# Mutating a minibinder against a Nakamurella DUF1795 protein

Let's begin with the surface that our binder covered in the models. The target, a DUF1795 domain-containing protein from Nakamurella, offered a stretch of β-sheet with a helix alongside it. Hydrophobic side chains gathered where the two met, and charged loops lay around the rim.

Here was the target: MPVPVSIDVPMGSMARLDLGISLLVPLGWNIDGDENRIRLYGPEANGRRPSFTLLQGEPESDGEEWFTVFREQAVHRIALTAPGYEQLSVDRFVLSSFVDVTVLHYRRDEGEPVSQLQAYLWASSTRMLVADAATARALENRDLPVFDAILRSLRLLPV

And here was the starting minibinder, 92 residues long: DMKEFKKNTTREELQEFADFLFDTIEEYNKENGSKKKRIDAEDLEYILKEFQKRFKDKNLKEKFKELIEIFKDLIKDNDGSHDPMELILMLQ

A model of the two together, with the target as the first chain:
């Protein structure tokens, strides 16, 4: 596990019982979203707020094979559709009850340079999450460790 | 072309399109008591019509229609249907 040397941001716990999820949220970040999603926004800099969005996916009943195809297609389609796409890493690991987590880190440029992270988190044939986080490329050293900390704090709550 | 569409569309508009797509599918699932696992061209037309009912700005409606046509082309190349989350993620 990498040392989180740049994660000095104080964080607080948030539970969404309606979604069956808990996570840490950086103090001072805006919590926006609704009954279907969790959305976090950080402080604005360089004309952009860092953002972290969490959505529930809808896995098919055969689950794990479907998830493999799903994440491979998602990664492939982003590469085909993101302007100025540059893949930086694709990491896979286990996180608590999420037995297969895939994290794509990439850059894109649609008139402004962006550093972006997408994660696909598989727990079971009934529980899958997708996370999307983005910040200005100039702020990636500040914000990517924060996104990683939020992501790694994700837990499924008992139903 | 999705790349050109994204270059010509603001981030705020892209987020609004992605949110609408997600919300419309979630509402459809809730109303019908079933979960829509894949969407086809008919589903995309339904989503377009719902967008046109809700939004009156002509420029915004034309941009969303352009997006729907791009998605229809992607669906055609993907054996006639697509996972809706993959489409939403393209806009993020």
């Amino acid at each position: 596990m990498p040392v989180p040397v740049s994660i000095d941001v104080p964080m607080g716990s948030m539970a969404r019982l309606d979604l069956g999820i808990s996570l840490l949220v950086p103090l001072g970040w805006n919590i926006d979203g609704d009954e279907n999603r969790i959305r976090l926004y950080g402080p604005e800099a360089n004309g952009r707020r860092p953002s972290f969005t969490l959505l529930q996916g809808e896995p098919e009943s055969d689950g794990e094979e479907w998830f493999t195809v799903f994440r491979e297609q998602a990664v492939h389609r982003i590469a085909l559709t993101a302007p100025g796409y540059e893949q930086l890493s694709v990491d896979r690991f286990v996180l608590s009850s999420f037995v297969d987590v895939t994290v794509l880190h990439y850059r894109r440029d649609e008139g402004e340079p962006v550093s972006q992270l997408q994660a696909y988190l598989w727990a079971s044939s009934t529980r899958m999450l997708v996370a999307d986080a983005a910040t200005a490329r100039a702020l990636e050293n500040r914000d990517l460790p924060v996104f990683d900390a939020i992501l790694r704090s994700l837990r499924l709550l008992p139903v | 072309d999705m790349k050109e569409f994204k270059k010509n569309t603001t981030r705020e508009e892209l987020q609004e399109f992605a949110d609408f797509l997600f919300d419309t599918i979630e509402e459809y699932n809730k109303e019908n008591g079933s979960k829509k696992k894949r969407i086809d061209a008919e589903d995309l037309e339904y989503i377009l019509k719902e967008f046109q009912k809700r939004f009156k700005d002509k420029n915004l409606k034309e941009k969303f229609k352009e997006l729907i046509e791009i998605f229809k082309d992607l669906i055609k190349d993907n054996d006639g249907s697509h996972d809706p989350m993959e489409l939403i993620l393209m806009l993020q």

Binder helix 5 lay against the hydrophobic patch formed by the target's L55, F70, Y120 and V130. Helix 2 brought acidic side chains to target R37 and R39, while helix 1 rested on target T81, A82 and P83.

The structures and binding changes were computed, not measured, and reflected a structure prediction model's assessment of each interface. Each mutant was built on, and compared with, the best design so far, which I'll call the template.

## N78D and M90S

This pair was expected to reduce affinity. In the template, binder loop residue N78 hydrogen-bonded to target R77, and M90 in helix 5 leaned on the same arginine. The mutant could not be placed reliably, so I can't say what became of either contact.

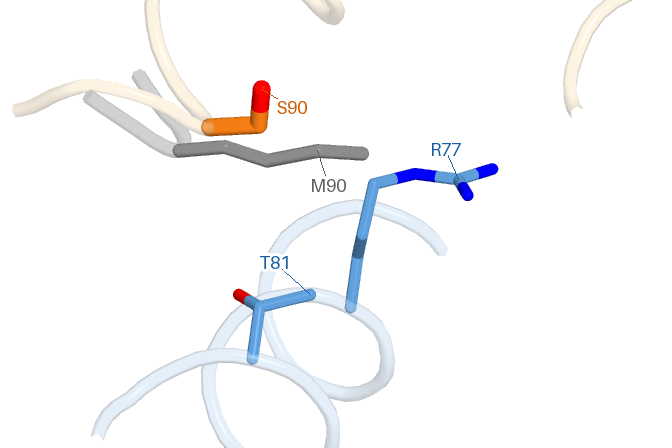
Binder M90S near target R77 and T81, with the old side chain gray, the new one orange and target residues blue. Dashes in these pictures mark polar contacts in a single prediction; the description keeps to bonds found in a majority of the models.

## N78L

Leucine at binder position 78 was also expected to reduce affinity. Its side chain could not hydrogen-bond and only grazed target R77. Farther off, binder L89 lost a backbone hydrogen bond to target Q118, though neither loss was necessarily the cause.

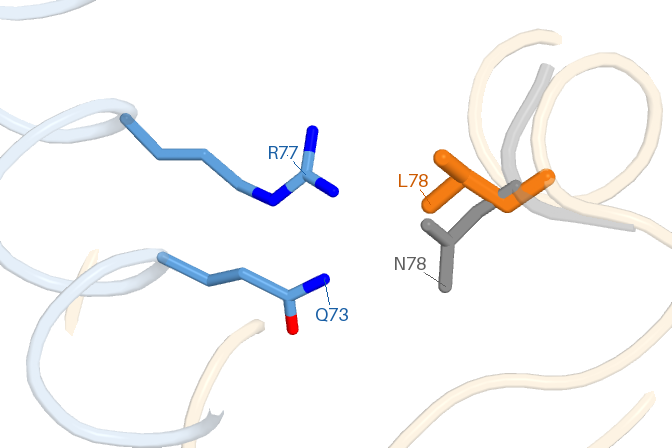
Binder N78L beside target Q73 and R77.

## K3F and D19N

Here the prediction was a large reduction in affinity. Binder K3, in helix 1, had rested on target T81, A82 and P83, and D19, in helix 2, had formed salt bridges with target R37 and R39. Removing that negative charge was a plausible cost, but with two mutations and no trustworthy pose, this remained a guess.

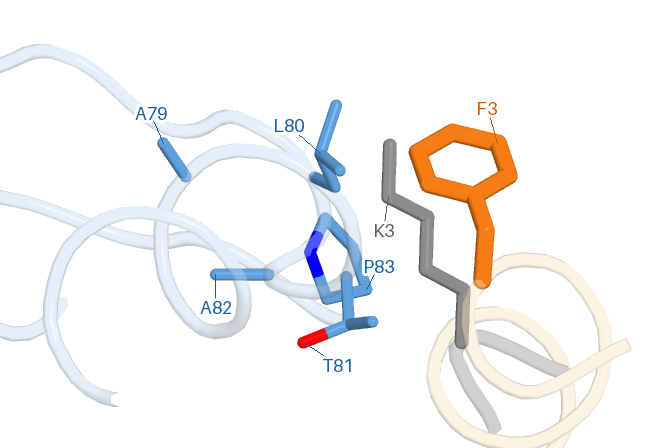
Binder K3F with the target stretch from A79 to P83.

## F22Q and M90Q

Together, these glutamines were expected to reduce affinity sharply. Binder F22, in helix 2, had touched target N36 and L55, while M90 had lain against target R77. Both nonpolar side chains became polar at once, and the mutant's placement was uncertain, so neither could be singled out.

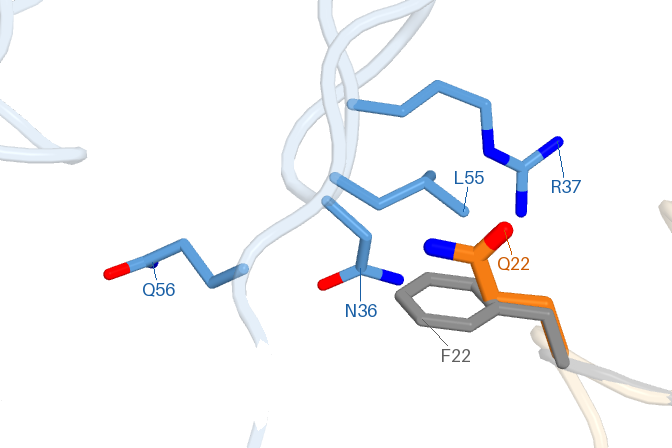
Binder F22Q, overlaid on the template's pose, near target N36, R37, L55 and Q56.

## K3L and R11A

Reduced affinity was expected for this mutant. Binder L3 kept the lysine's contacts. In helix 2, R11 had sat near the like charges of target R48 and R108, but it had also packed against R48 and paired with target E112. Alanine made no lasting contact, so it may have discarded the useful interactions along with the repulsion.

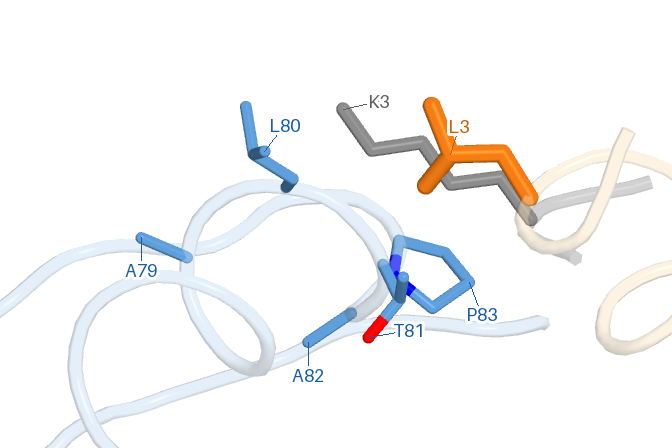
Binder K3L alongside target T81, A82 and P83.

## R11Q and Q15H

These helix 2 mutations were expected to enhance affinity, and the mutant became the template. Binder Q11 shed the arginine's charge and hydrogen-bonded to the backbone of target R49. Where Q15 had scarcely reached target R39, H15 packed against R39 and Y41 and hydrogen-bonded to that tyrosine. Less repulsion, fuller packing or both could have helped.

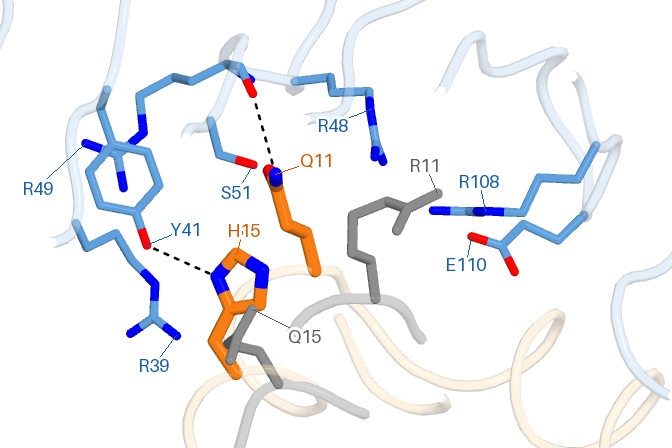
Binder R11Q and Q15H among target R39, Y41, R48, R49 and R108.

## D83N

On its own, D83N was expected to enhance affinity, and it was carried forward. The aspartate, in the binder loop before helix 5, had only brushed target F70. Asparagine settled against target E60 and hydrogen-bonded to it. Notice how little the shape changed: the likely advantage was a neutral hydrogen-bond donor replacing an acid beside an acidic loop.

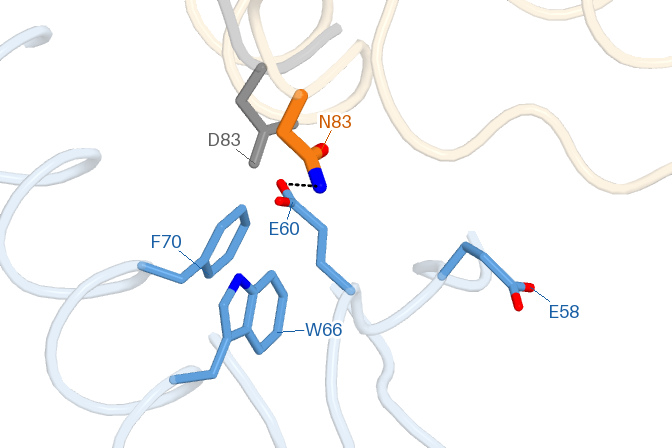
Binder D83N near target E58, E60, W66 and F70.

## P84L and E86Q

Enhanced affinity was predicted for this helix 5 pair, so both joined the template. Neither proline nor leucine at binder position 84 held a target contact. E86 had touched target F70 and formed a salt bridge with R77, whereas Q86 packed against target F70, Q73 and A74, hydrogen-bonding to Q73 and the F70 backbone. That fit may have helped, though replacing proline could also have affected the helix.

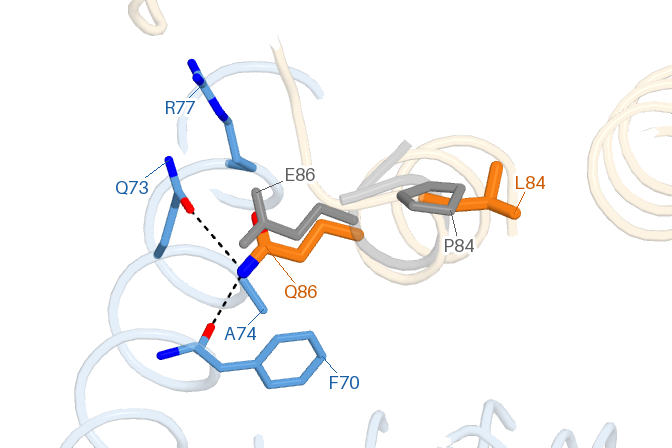
Binder E86Q and P84L with target F70, Q73, A74 and R77.

## Q86L

Q86L was expected to leave affinity about the same, so the template kept its glutamine. Leucine gave up the hydrogen bonds but still lay against target F70, Q73 and A74. This suggested that nonpolar packing could serve as well as hydrogen bonding here.

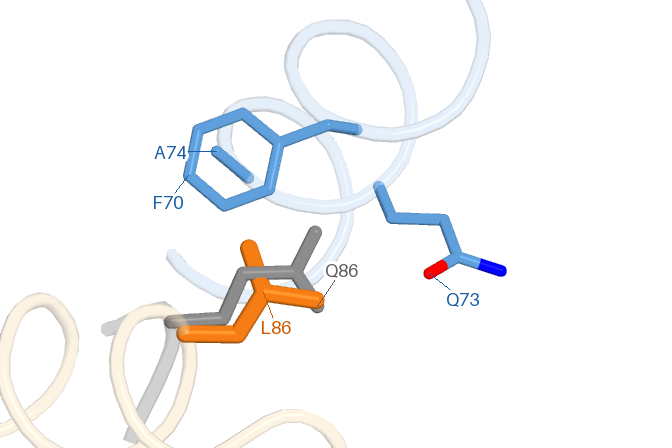
Binder Q86L against target F70, Q73 and A74.

## D19Q and K37F

A steep reduction in affinity was expected from this combination. Binder Q19 hydrogen-bonded to target D34 and R39 but lacked the salt bridges to target R37 and R39. In a binder loop, F37 still touched target E58 and E60, without the lysine's salt bridge to E58. Both sites thus stayed in contact while losing charge pairing, and either could have been costly.

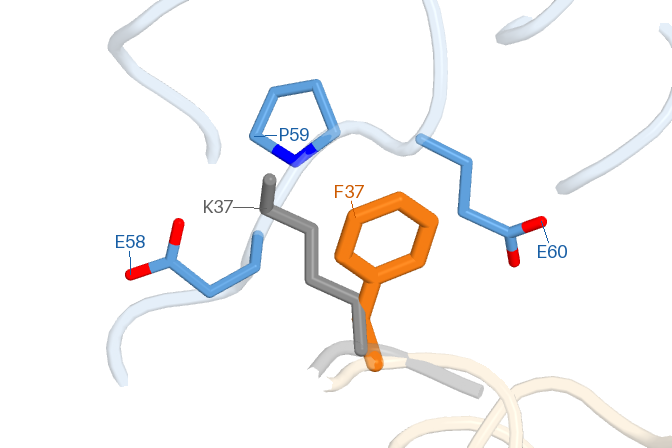
Binder K37F beside target E58, P59 and E60.

## K3M and Q86L

Predicted affinity hardly moved with this pair, and neither mutation was kept. Binder M3 covered target T81, A82 and P83 as lysine had, and L86 again preserved the packing on the target helix. Binder N78 lost its hydrogen bonds to target Q73 and R77, so those looked dispensable in this setting.

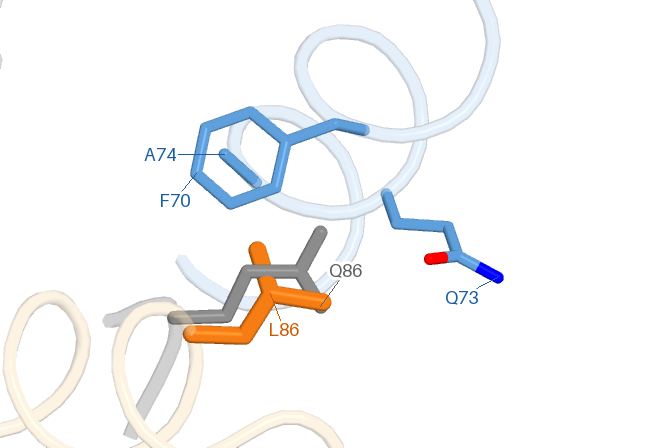
Binder Q86L with target F70, Q73 and A74.

## M2F and Q86I

These mutations were likewise expected to have little effect on affinity, and the template stood. Binder F2, in helix 1, rested on target T81 just as methionine had. I86 lost the glutamine's hydrogen bonds but kept its packing partners and also reached target R77.

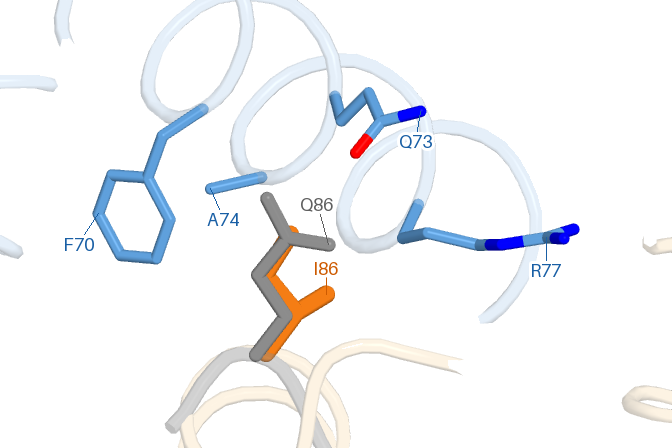
Binder Q86I next to target F70, Q73, A74 and R77.

## Q86D

Aspartate at binder position 86 was expected to reduce affinity. It gained a salt bridge to target R77 but surrendered the contacts with target F70, Q73 and A74. Apparently, a charge pair could not compensate for a side chain too short to cover that part of the helix.

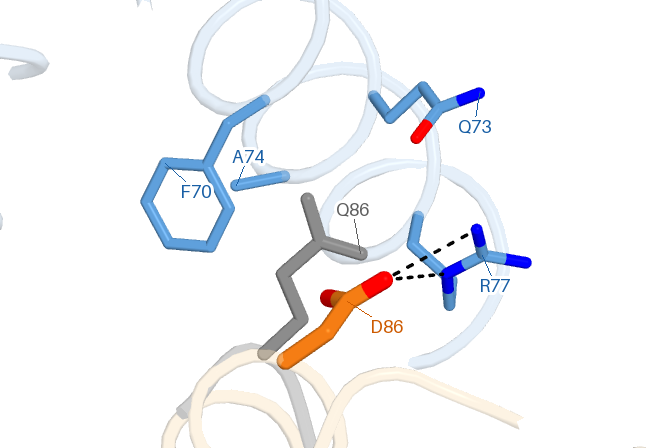
Binder Q86D near target F70, Q73, A74 and R77.

## H15Q and L89V

No real change in affinity was expected here, and the pair was set aside. Binder Q15 matched histidine's contact with target R39 and its hydrogen bond to Y41. In helix 5, the smaller V89 stopped packing against target Q118, yet kept its backbone hydrogen bond there and still touched target Y120 and V130.

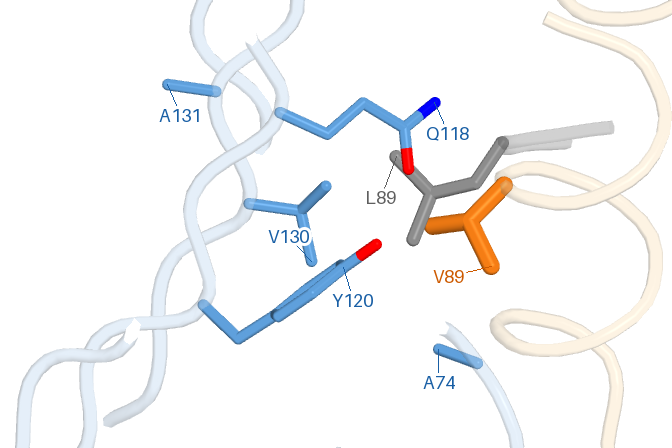
Binder L89V among target Q118, Y120 and V130.

## Q86F and M90Y

These aromatic replacements were expected to reduce affinity greatly. Binder F86 lost the glutamine's hydrogen bonds but still met target F70, Q73 and A74, and Y90 took methionine's place against target R77. Those contacts didn't explain so large a drop. Perhaps the rings shifted the binder, since the salt bridge from its K37 to target E58 also disappeared.

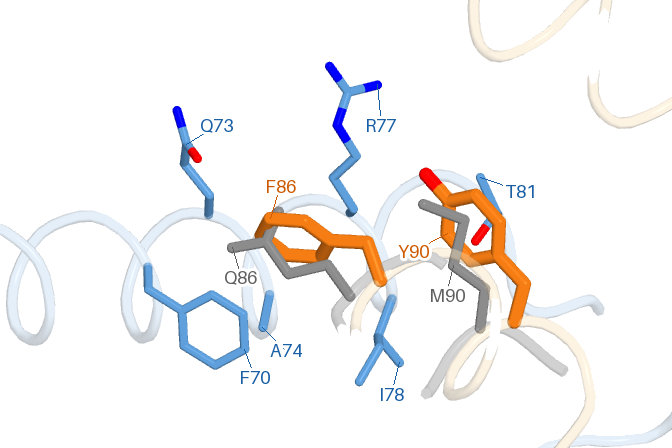
Binder Q86F and M90Y along target F70, Q73, A74, R77 and T81.

## H15F and F22Q

This mutant was expected to enhance affinity, and it took over as the template. Binder F15 gave up histidine's hydrogen bond and spread across target R39, Y41 and S51, a strand surface plausibly suited to a flat ring. Q22 exchanged packing against target N36 for a hydrogen bond to target R37. Recall that F22Q fared very badly with M90Q, so its partner mutation or the surrounding design probably mattered.

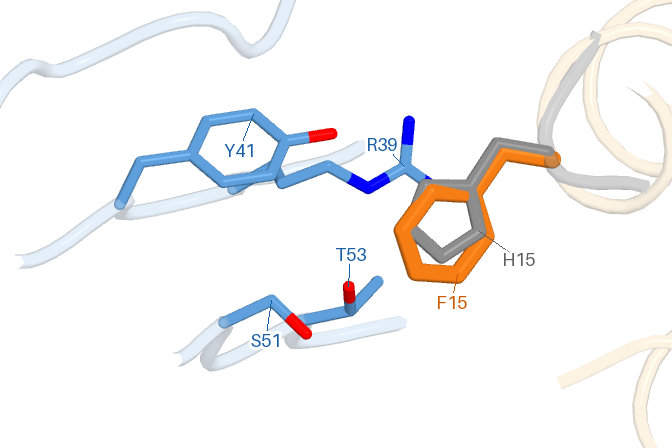
Binder H15F with target R39, Y41, S51 and T53.

## D19E and E26D

Both mutations preserved charge, yet they were expected to reduce affinity. The longer binder E19 kept the salt bridge to target R39, lost the one to R37 and approached the like charge of target D34. Farther along helix 2, the shorter D26 almost lost touch with target N36. Reach seemed to matter at one or both sites.

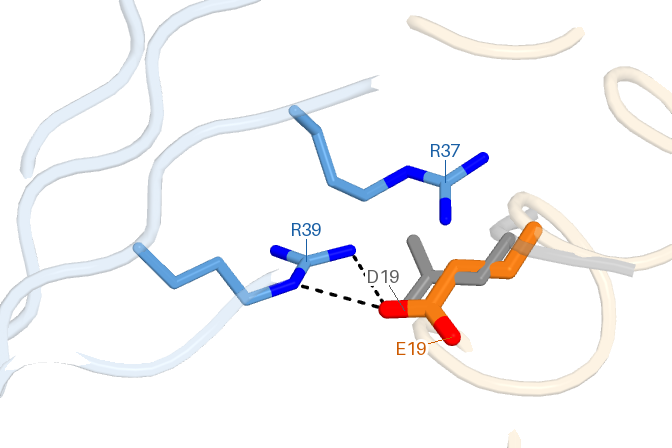
Binder D19E beside target R37 and R39.

## K3P and L89A

Affinity was expected to stay roughly level, and this pair was not adopted. Binder P3 held on to target T81 but let go of A82 and P83. A89 lost the leucine's packing against target F70, Q118 and V130, making a backbone hydrogen bond to Q118 instead. New contacts, such as binder K7 against target E110, may have compensated.

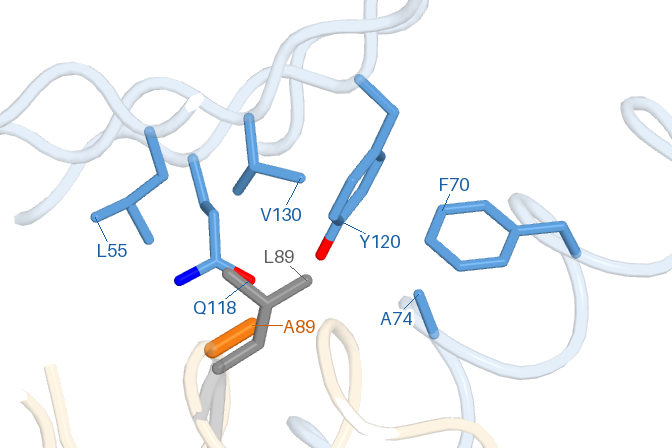
Binder L89A near target F70, Q118, Y120 and V130.

## R11Q, Q15F, F22Q, D83N, P84L and E86Q together

The best design was the template that emerged from H15F and F22Q. Its accumulated mutations were expected to enhance affinity greatly over the start, and its interface was modelled with confidence.

Its sequence was: DMKEFKKNTTQEELFEFADFLQDTIEEYNKENGSKKKRIDAEDLEYILKEFQKRFKDKNLKEKFKELIEIFKDLIKDNDGSHNLMQLILMLQ

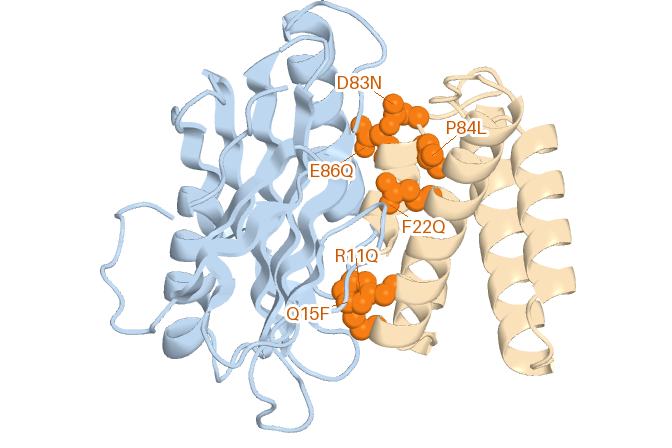
The whole final complex, with the target pale blue, the binder pale orange and side chains that differ from the start as orange spheres.

So what did this target want from a binder? Along binder helix 2, the predictions favored a neutral, polar residue at 11 near target R108, an aromatic ring at 15 over target R39 and Y41, and aspartate at 19 facing target R37 and R39. All of those preferences were inferred from paired mutations. Beside the target's acidic E58 and E60, they favored asparagine over aspartate at binder position 83 and, less certainly, lysine at 37.

On helix 5, they favored a medium-sized, uncharged side chain at 86, with glutamine, leucine or isoleucine covering target F70, Q73 and A74. Binder position 89 tolerated smaller side chains, and positions 2 and 3 allowed some variety.

The predictions argued most directly against aspartate at 86 and leucine at 78, and strongly against aromatic rings at 86 and 90 together. Every mutant that replaced binder D19 or M90 also lost predicted affinity, always with a second mutation present, so the cautious choice was to keep both.